# Shaping a minibinder against a MarR family regulator

A leucine sits among arginines on one helix of the target, a MarR family winged helix-turn-helix transcriptional regulator from Streptomyces. The starting design, a 71-residue minibinder, lay against this stretch with its second and third helices.

Target sequence: MERTFIAADVRAYETLALLSRLVETSVNRVLQREFALTWEEYATLSHLHRSPHQFLHMTELATALGFSRSRVSRAVARQELRGLISRTACPRDARAAHAAVTDQGICLLQLISGRYESTVRGSLTQLGVDSEQVADLVEQLLSHGAGQGITTDRAFLTVTRVASGCHFVGPTRTRGRRDR

Starting binder: SNSENLSPEEIEQKKEELEELAEELLRRAKEGASEEELQKIIDEMLFVGDQLPDDIADEVIQFARKFKASQ

Folding the sequences together gives this model.
């Protein structure tokens, strides 16, 4: 009886999916607890930061993220109200509105980048994953996949500018220091 | 995130929390609280509102816009 042969391809996929999901759970917890961000907000902010000139039309942003127009609009509106994104509306067509990351948004991404890295490292270490072996495998896959059009965005949390005078208002567990 | 599976009771609790935060925001603004202090309340309202159905989440966004425009 071949106990370990349950379609090696299926087992490999399920193992990678599980590893990814365990790390993602830790990352999402950090986003919520420490930064008061939803995944949509984080993805929107990060993608704008990586775009040329750090702005995009709302329609382009929705397409790039794979979100509905209304999901992107709401995520942008919340971040505008938090000072992380600025908007310029087009008087003739709301779909032509632009969203751009602010200096405060870049500062937040920089803070998340450090916590993201430590969270991933801690999760992999706790799972007993050899990060070098995984990285080597991924590099082999990327070299092969590049010939087949598969790519990985390595600039996901890259910050190109540090905002001067950065103020980040952290998550509020209560309504301030005196809110008791 | 557990935002997608709230019970009716949890939804009502969060709606009450939003009402309290809105009242506090208006009160603190009348008392002359700093922009930073007011922003903390707004951020909490936005975070709580995002856990609620889309129509309520949109109402919270509109409330926050009107508030900031009045400041």
């Amino acid at each position: 009886m071949e106990r370990t042969f349950i379609a090696a391809d299926v087992r490999a996929y399920e193992t990678l999916a599980l590893l990814s999901r365990l790390v993602e759970t830790s990352v999402n917890r950090v986003l919520q607890r420490e930064f008061a961000l939803t995944w949509e907000e984080y993805a929107t902010l990060s993608h704008l930061h990586r775009s040329p000139h750090q702005f995009l039309h709302m329609t382009e942003l929705a397409t790039a993220l794979g979100f509905s127009r209304s999901r992107v609009s709401r995520a942008v509106a919340r971040q505008e109200l938090r000072g992380l994104i600025s908007r310029t509306a087009c008087p003739r067509d709301a779909r032509a509105a632009h969203a751009a990351v602010t200096d405060q948004g870049i500062c937040l991404l920089q803070l998340i980048s450090g916590r993201y890295e430590s969270t991933v490292r801690g999760s992999l270490t706790q799972l007993g994953v050899d990060s070098e072996q995984v990285a080597d495998l991924v590099e082999q896959l990327l070299s092969h996949g590049a010939g087949q059009g598969i790519t990985t965005d390595r600039a996901f949390l890259t910050v190109t500018r540090v905002a001067s005078g950065c103020h980040f208002v952290g998550p509020t567990r209560t309504r301030g220091r005196r809110d008791r | 995130s557990n935002s997608e599976n709230l019970s009716p009771e949890e939804i009502e609790q969060k709606k009450e929390e939003l009402e309290e935060l809105a009242e506090e925001l208006l009160r603190r603004a009348k008392e002359g609280a700093s922009e930073e202090e007011l922003q903390k309340i707004i951020d909490e309202m936005l975070f709580v509102g995002d856990q609620l159905p889309d129509d309520i989440a949109d109402e919270v966004i509109q409330f926050a816009r009107k508030f900031k425009a009045s400041q």

All structures were computed, and every change in binding came from a model's assessment of the interface rather than a measurement. Each variant was made from, and compared with, the best design so far, called the reference. Mutations always refer to the binder.

## 1. Asp43→Glu

Versus the reference, the Asp43→Glu variant was predicted to be the weaker binder. Asp43, in helix 2, had formed a salt bridge with target Arg82. Glutamate still touched that arginine but lost the bridge as the binder shifted. Despite new contacts elsewhere, the same charge on a longer side chain apparently fitted less well.

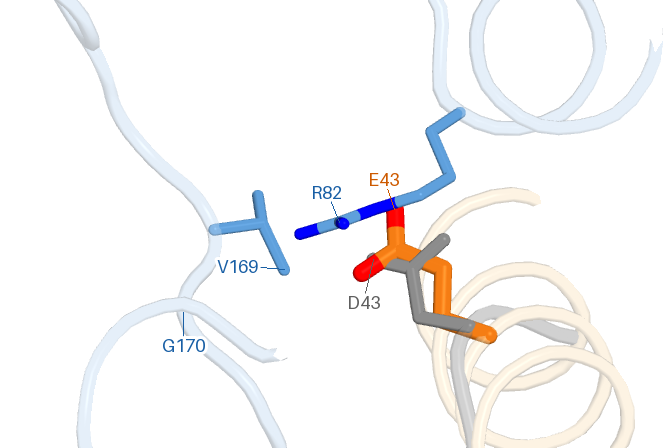
Asp43→Glu near target Arg82, with the old side chain gray, the new one orange and target residues blue. In every panel, a dashed line is a polar contact in that particular model; some don't hold up in repeat predictions, and the text doesn't count them.

## 2. Leu46→Arg/Lys68→Phe

Leu46→Arg/Lys68→Phe made the binder far inferior in predicted binding. Leu46 had rested against target Leu81, and Lys68 had hydrogen-bonded to its backbone. The variant could not be placed reliably, leaving its contacts unknown. Added positive charge near the target's arginines, or a phenylalanine unable to donate that bond, could have been responsible.

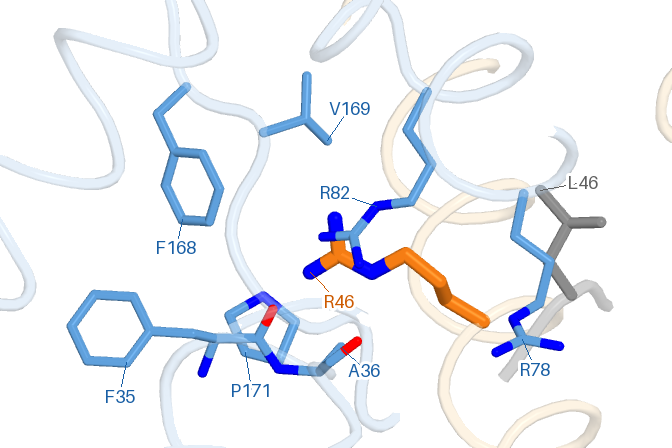
Leu46→Arg overlaid on the earlier pose, near target Arg78 and Arg82.

## 3. Phe47→Leu/Ala57→Gln

Following Phe47→Leu/Ala57→Gln, the binder was expected to bind more tightly. In helix 2, Leu47 kept phenylalanine's contact with target Ala36 but lost that with Gln32. In helix 3, Gln57 lay against target Arg74, which alanine had only grazed. The longer reach may have helped, although neither mutation was tried alone. This variant became the reference.

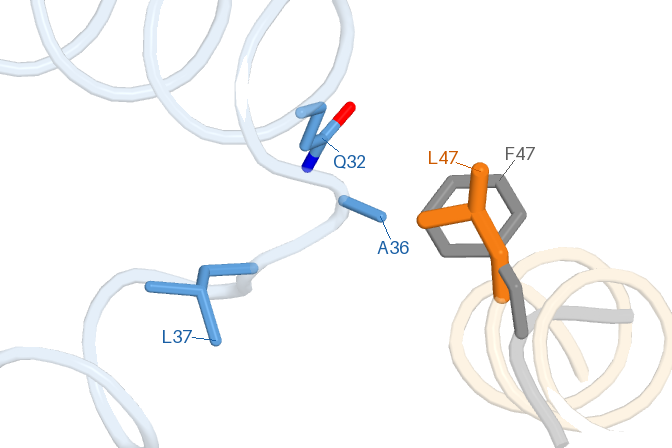
Phe47→Leu beside target Gln32, Ala36 and Leu37.

## 4. Glu20→Gln/Gln39→Met

With Glu20→Gln/Gln39→Met, the modelled grip loosened. Position 20, in helix 1, made no lasting contact either way. Gln39, in helix 2, had hydrogen-bonded to the backbone of target Leu81, whereas methionine leaned on Arg82. Losing that bond was the likelier cause.

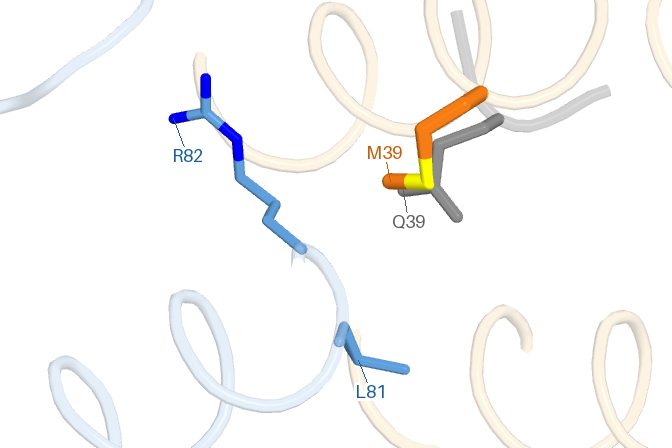
Gln39→Met beside target Leu81 and Arg82.

## 5. Leu47→Met/Arg65→Ile

The Leu47→Met/Arg65→Ile variant was computed to be weaker than the reference. Methionine still touched target Ala36, and isoleucine still touched Leu81. Removing Arg65 relieved a like-charge encounter with target Arg87 but sacrificed a salt bridge to Glu80, while binder Ile61 slipped off target Ala77. These losses may have outweighed the relief.

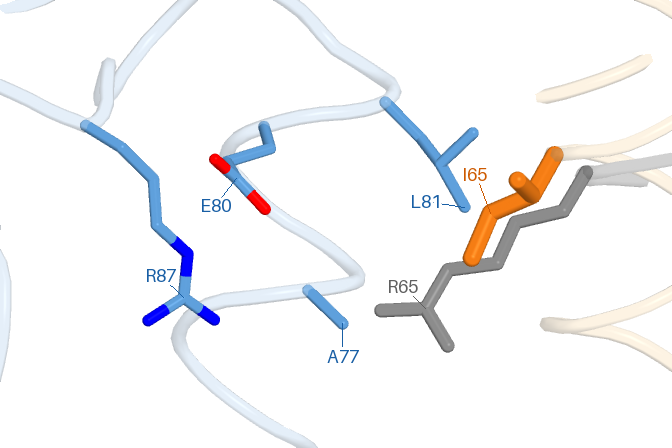
Arg65→Ile near target Glu80, Leu81 and Arg87.

## 6. Asp50→Glu/Asp54→Asn

Asp50→Glu/Asp54→Asn left predicted binding roughly on par with the reference. The aspartates had formed salt bridges with target Arg78 and Arg74, respectively. Both replacements lay against those arginines without bridging, and Glu50 approached the like-charged target Glu40. Apparently neither bridge was indispensable.

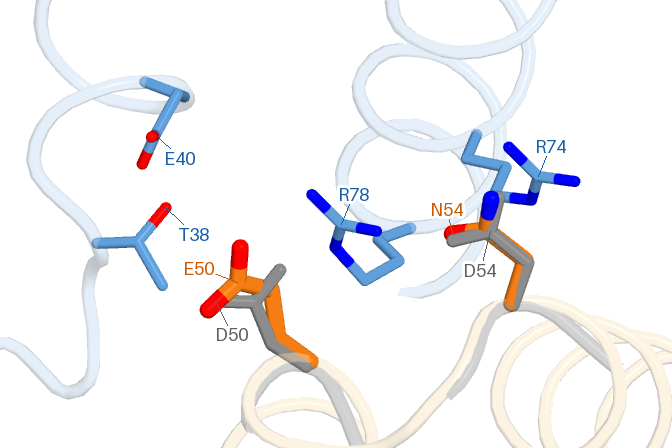
Asp50→Glu/Asp54→Asn near target Arg74 and Arg78, with the old binder overlaid on the new pose.

## 7. Gln62→Glu/Ala64→Val

After Gln62→Glu/Ala64→Val, the binder was expected to bind about as tightly as before. Both positions lay in helix 3, where residue 62 had no consistent partner. Valine touched target Leu81 just as alanine had, suggesting room for a slightly larger nonpolar group but little reward.

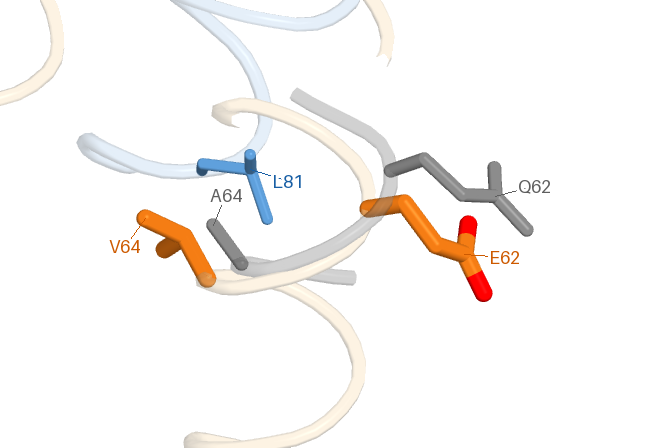
Gln62→Glu/Ala64→Val with target Leu81.

## 8. Glu24→Gln/Ala33→Glu

The modelled grip of the Glu24→Gln/Ala33→Glu variant neither tightened nor loosened appreciably. Neither position, in helix 1 and the following loop, engaged the target steadily before or after, which probably explains the indifference.

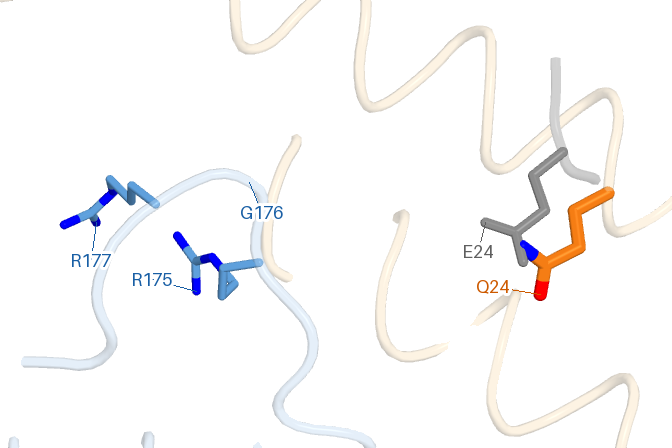
Glu24→Gln near target Arg175 and Arg177.

## 9. Asp43→Trp/Leu47→Asn

Against the reference, Asp43→Trp/Leu47→Asn was the weaker binder in the prediction. Tryptophan spread over target Arg82, Gly170 and Pro171 but could not form Asp43's salt bridge. Asn47 left target Ala36 to hydrogen-bond with Arg82. Binder Asp50 also reached Arg82, though near the like-charged target Glu41. The new contacts seemingly did not replace the old.

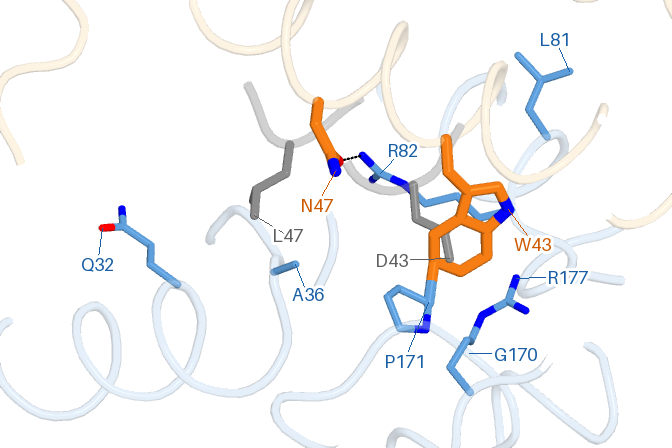
Asp43→Trp/Leu47→Asn near target Ala36, Arg82, Gly170 and Pro171.

## 10. Lys40→Arg

Lys40→Arg put the binder about level with the reference in computed binding. This helix 2 lysine had lacked a steady partner. Arginine kept the charge and reached Thr172 in a target loop, a contact that seemed to add little.

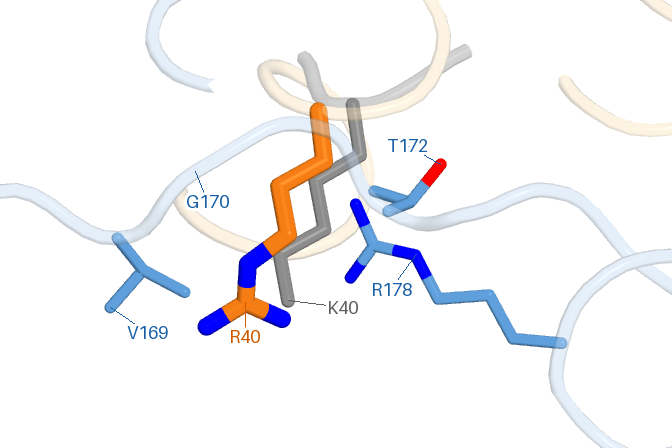
Lys40→Arg near target Val169 and Thr172.

## 11. Gln39→Asn

Following Gln39→Asn, the binder was predicted to bind less tightly. Asparagine carries the same amide on a side chain one carbon shorter, and it lost the hydrogen bond to the backbone of target Leu81. Together with the methionine variant, this suggested that position 39 needed both polarity and reach.

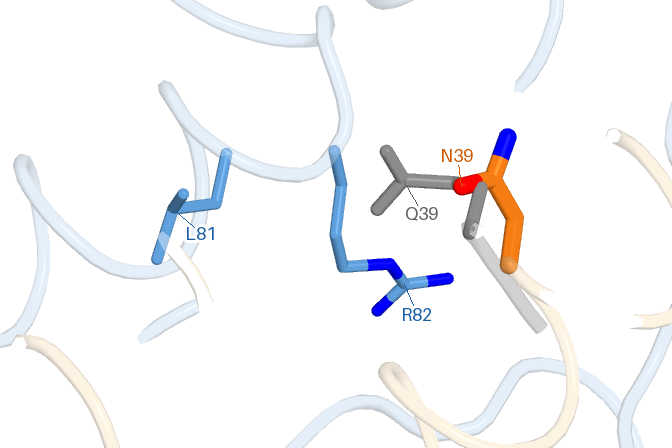
Gln39→Asn beside target Leu81 and Arg82.

## 12. Arg28→Tyr

With Arg28→Tyr, the computed grip stayed about the same. Neither side chain at this helix 1 position held on to the target, so trading a charge for a ring presumably mattered little.

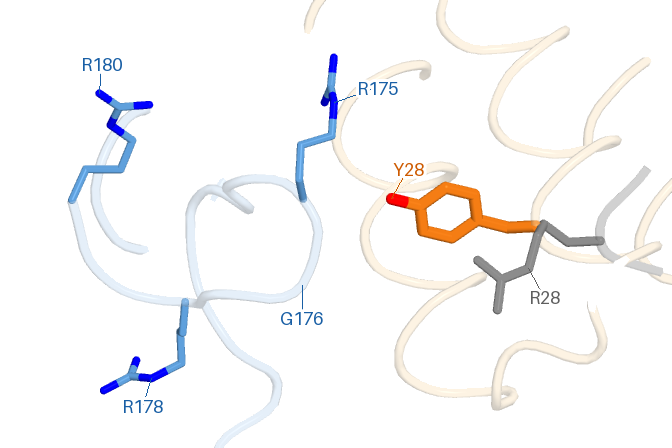
Arg28→Tyr near target Arg175, Arg178 and Arg180.

## 13. Glu37→Tyr/Leu47→Lys

The Glu37→Tyr/Leu47→Lys variant was modelled as weaker than the reference. Position 37, in helix 2, had no stable partner in either form. Lys47 lost leucine's contact with target Ala36, and binder Arg65 came off target Leu81. A charged side chain probably suited the nonpolar Ala36 poorly.

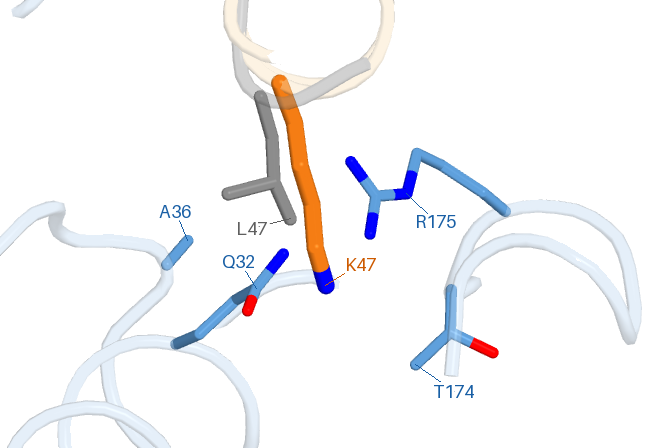
Leu47→Lys near target Gln32 and Ala36.

## 14. Asp50→Ala

Asp50→Ala made the binder superior to the reference in predicted binding. Aspartate had touched target Thr38 and formed a salt bridge with Arg78; alanine simply nestled against Arg78. As the binder shifted, its Lys40 met target Val169 and its Leu47 reached target Gln32. A small, uncharged residue may have let helix 2 settle better, outweighing the lost bridge. This variant became the reference.

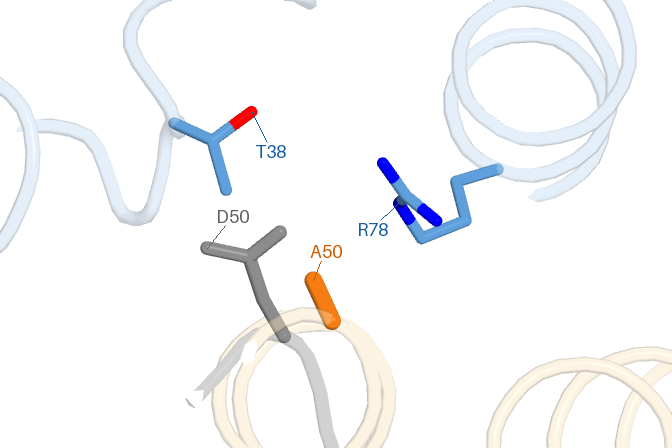
Asp50→Ala beside target Thr38 and Arg78.

## 15. Ala50→Gln/Asp58→Arg

After Ala50→Gln/Asp58→Arg, the binder was expected to bind far less tightly. Gln50 touched target Thr38 and hydrogen-bonded to Arg78. In helix 3, Arg58 replaced a salt bridge to target Arg74 with a like-charge encounter, while binder Gln57 switched from lying against Arg74 to hydrogen-bonding with it. Repulsion was the likeliest culprit, though renewed bulk at position 50 may have contributed.

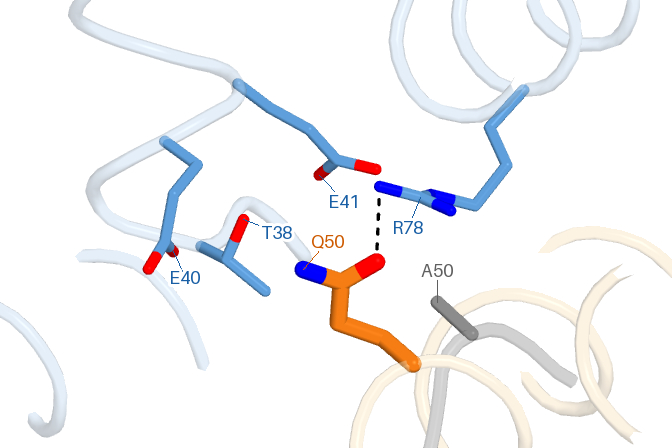
Ala50→Gln near target Thr38 and Arg78.

## 16. Glu36→Leu/Lys68→Arg

The predicted grip of the Glu36→Leu/Lys68→Arg variant was essentially unchanged. Arg68 preserved the hydrogen bond to the backbone of target Leu81. Binder positions 36 and 40 both lost touch with target Val169, suggesting that this loop contact was dispensable.

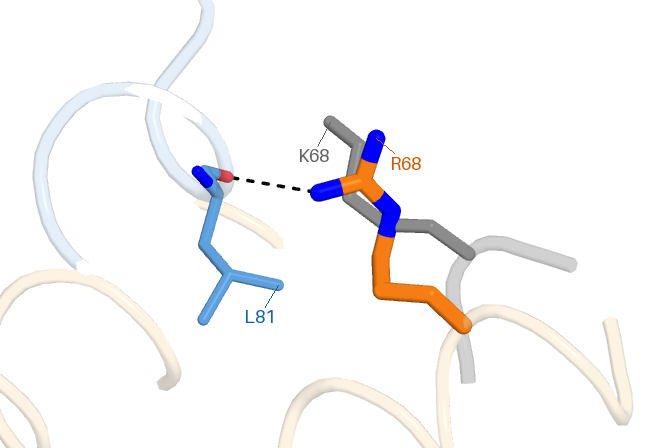
Lys68→Arg beside target Leu81.

## What the target wants

The best design was variant 14, carrying Phe47→Leu/Asp50→Ala/Ala57→Gln. It was predicted to bind far better than the start, with a confidently modelled interface.

Final binder: SNSENLSPEEIEQKKEELEELAEELLRRAKEGASEEELQKIIDEMLLVGAQLPDDIQDEVIQFARKFKASQ

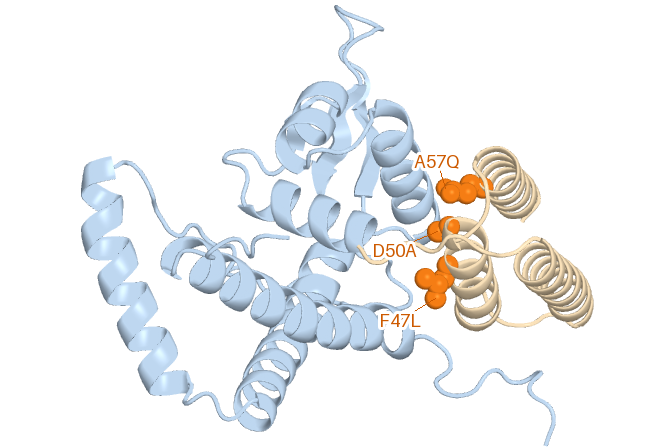
The final complex, with the target pale blue, the binder pale orange and side chains differing from the start as orange spheres.

The predictions favored surrounding target Leu81 with nonpolar contacts, including binder Leu46 and a small residue at 64, with Ile61 against neighboring Ala77 and Arg78. The backbone of Leu81 called for long hydrogen-bond donors: glutamine at binder position 39, and lysine or arginine at 68.

Along the target's arginines, they favored binder Asp43 opposite Arg82, Asp58 and Gln57 opposite Arg74, and a small alanine at 50 against Arg78. Leucine at binder position 47 suited target Ala36. Binder Glu20 and Glu24 formed salt bridges with target Arg177 in the final model, but were not retested in that setting.

The changes to avoid, by these predictions, were lengthening Asp43 or shortening Gln39. Polar residues at 47, arginine at 46 or 58, and the loss of Arg65 also looked unfavorable, although each was seen only alongside another mutation.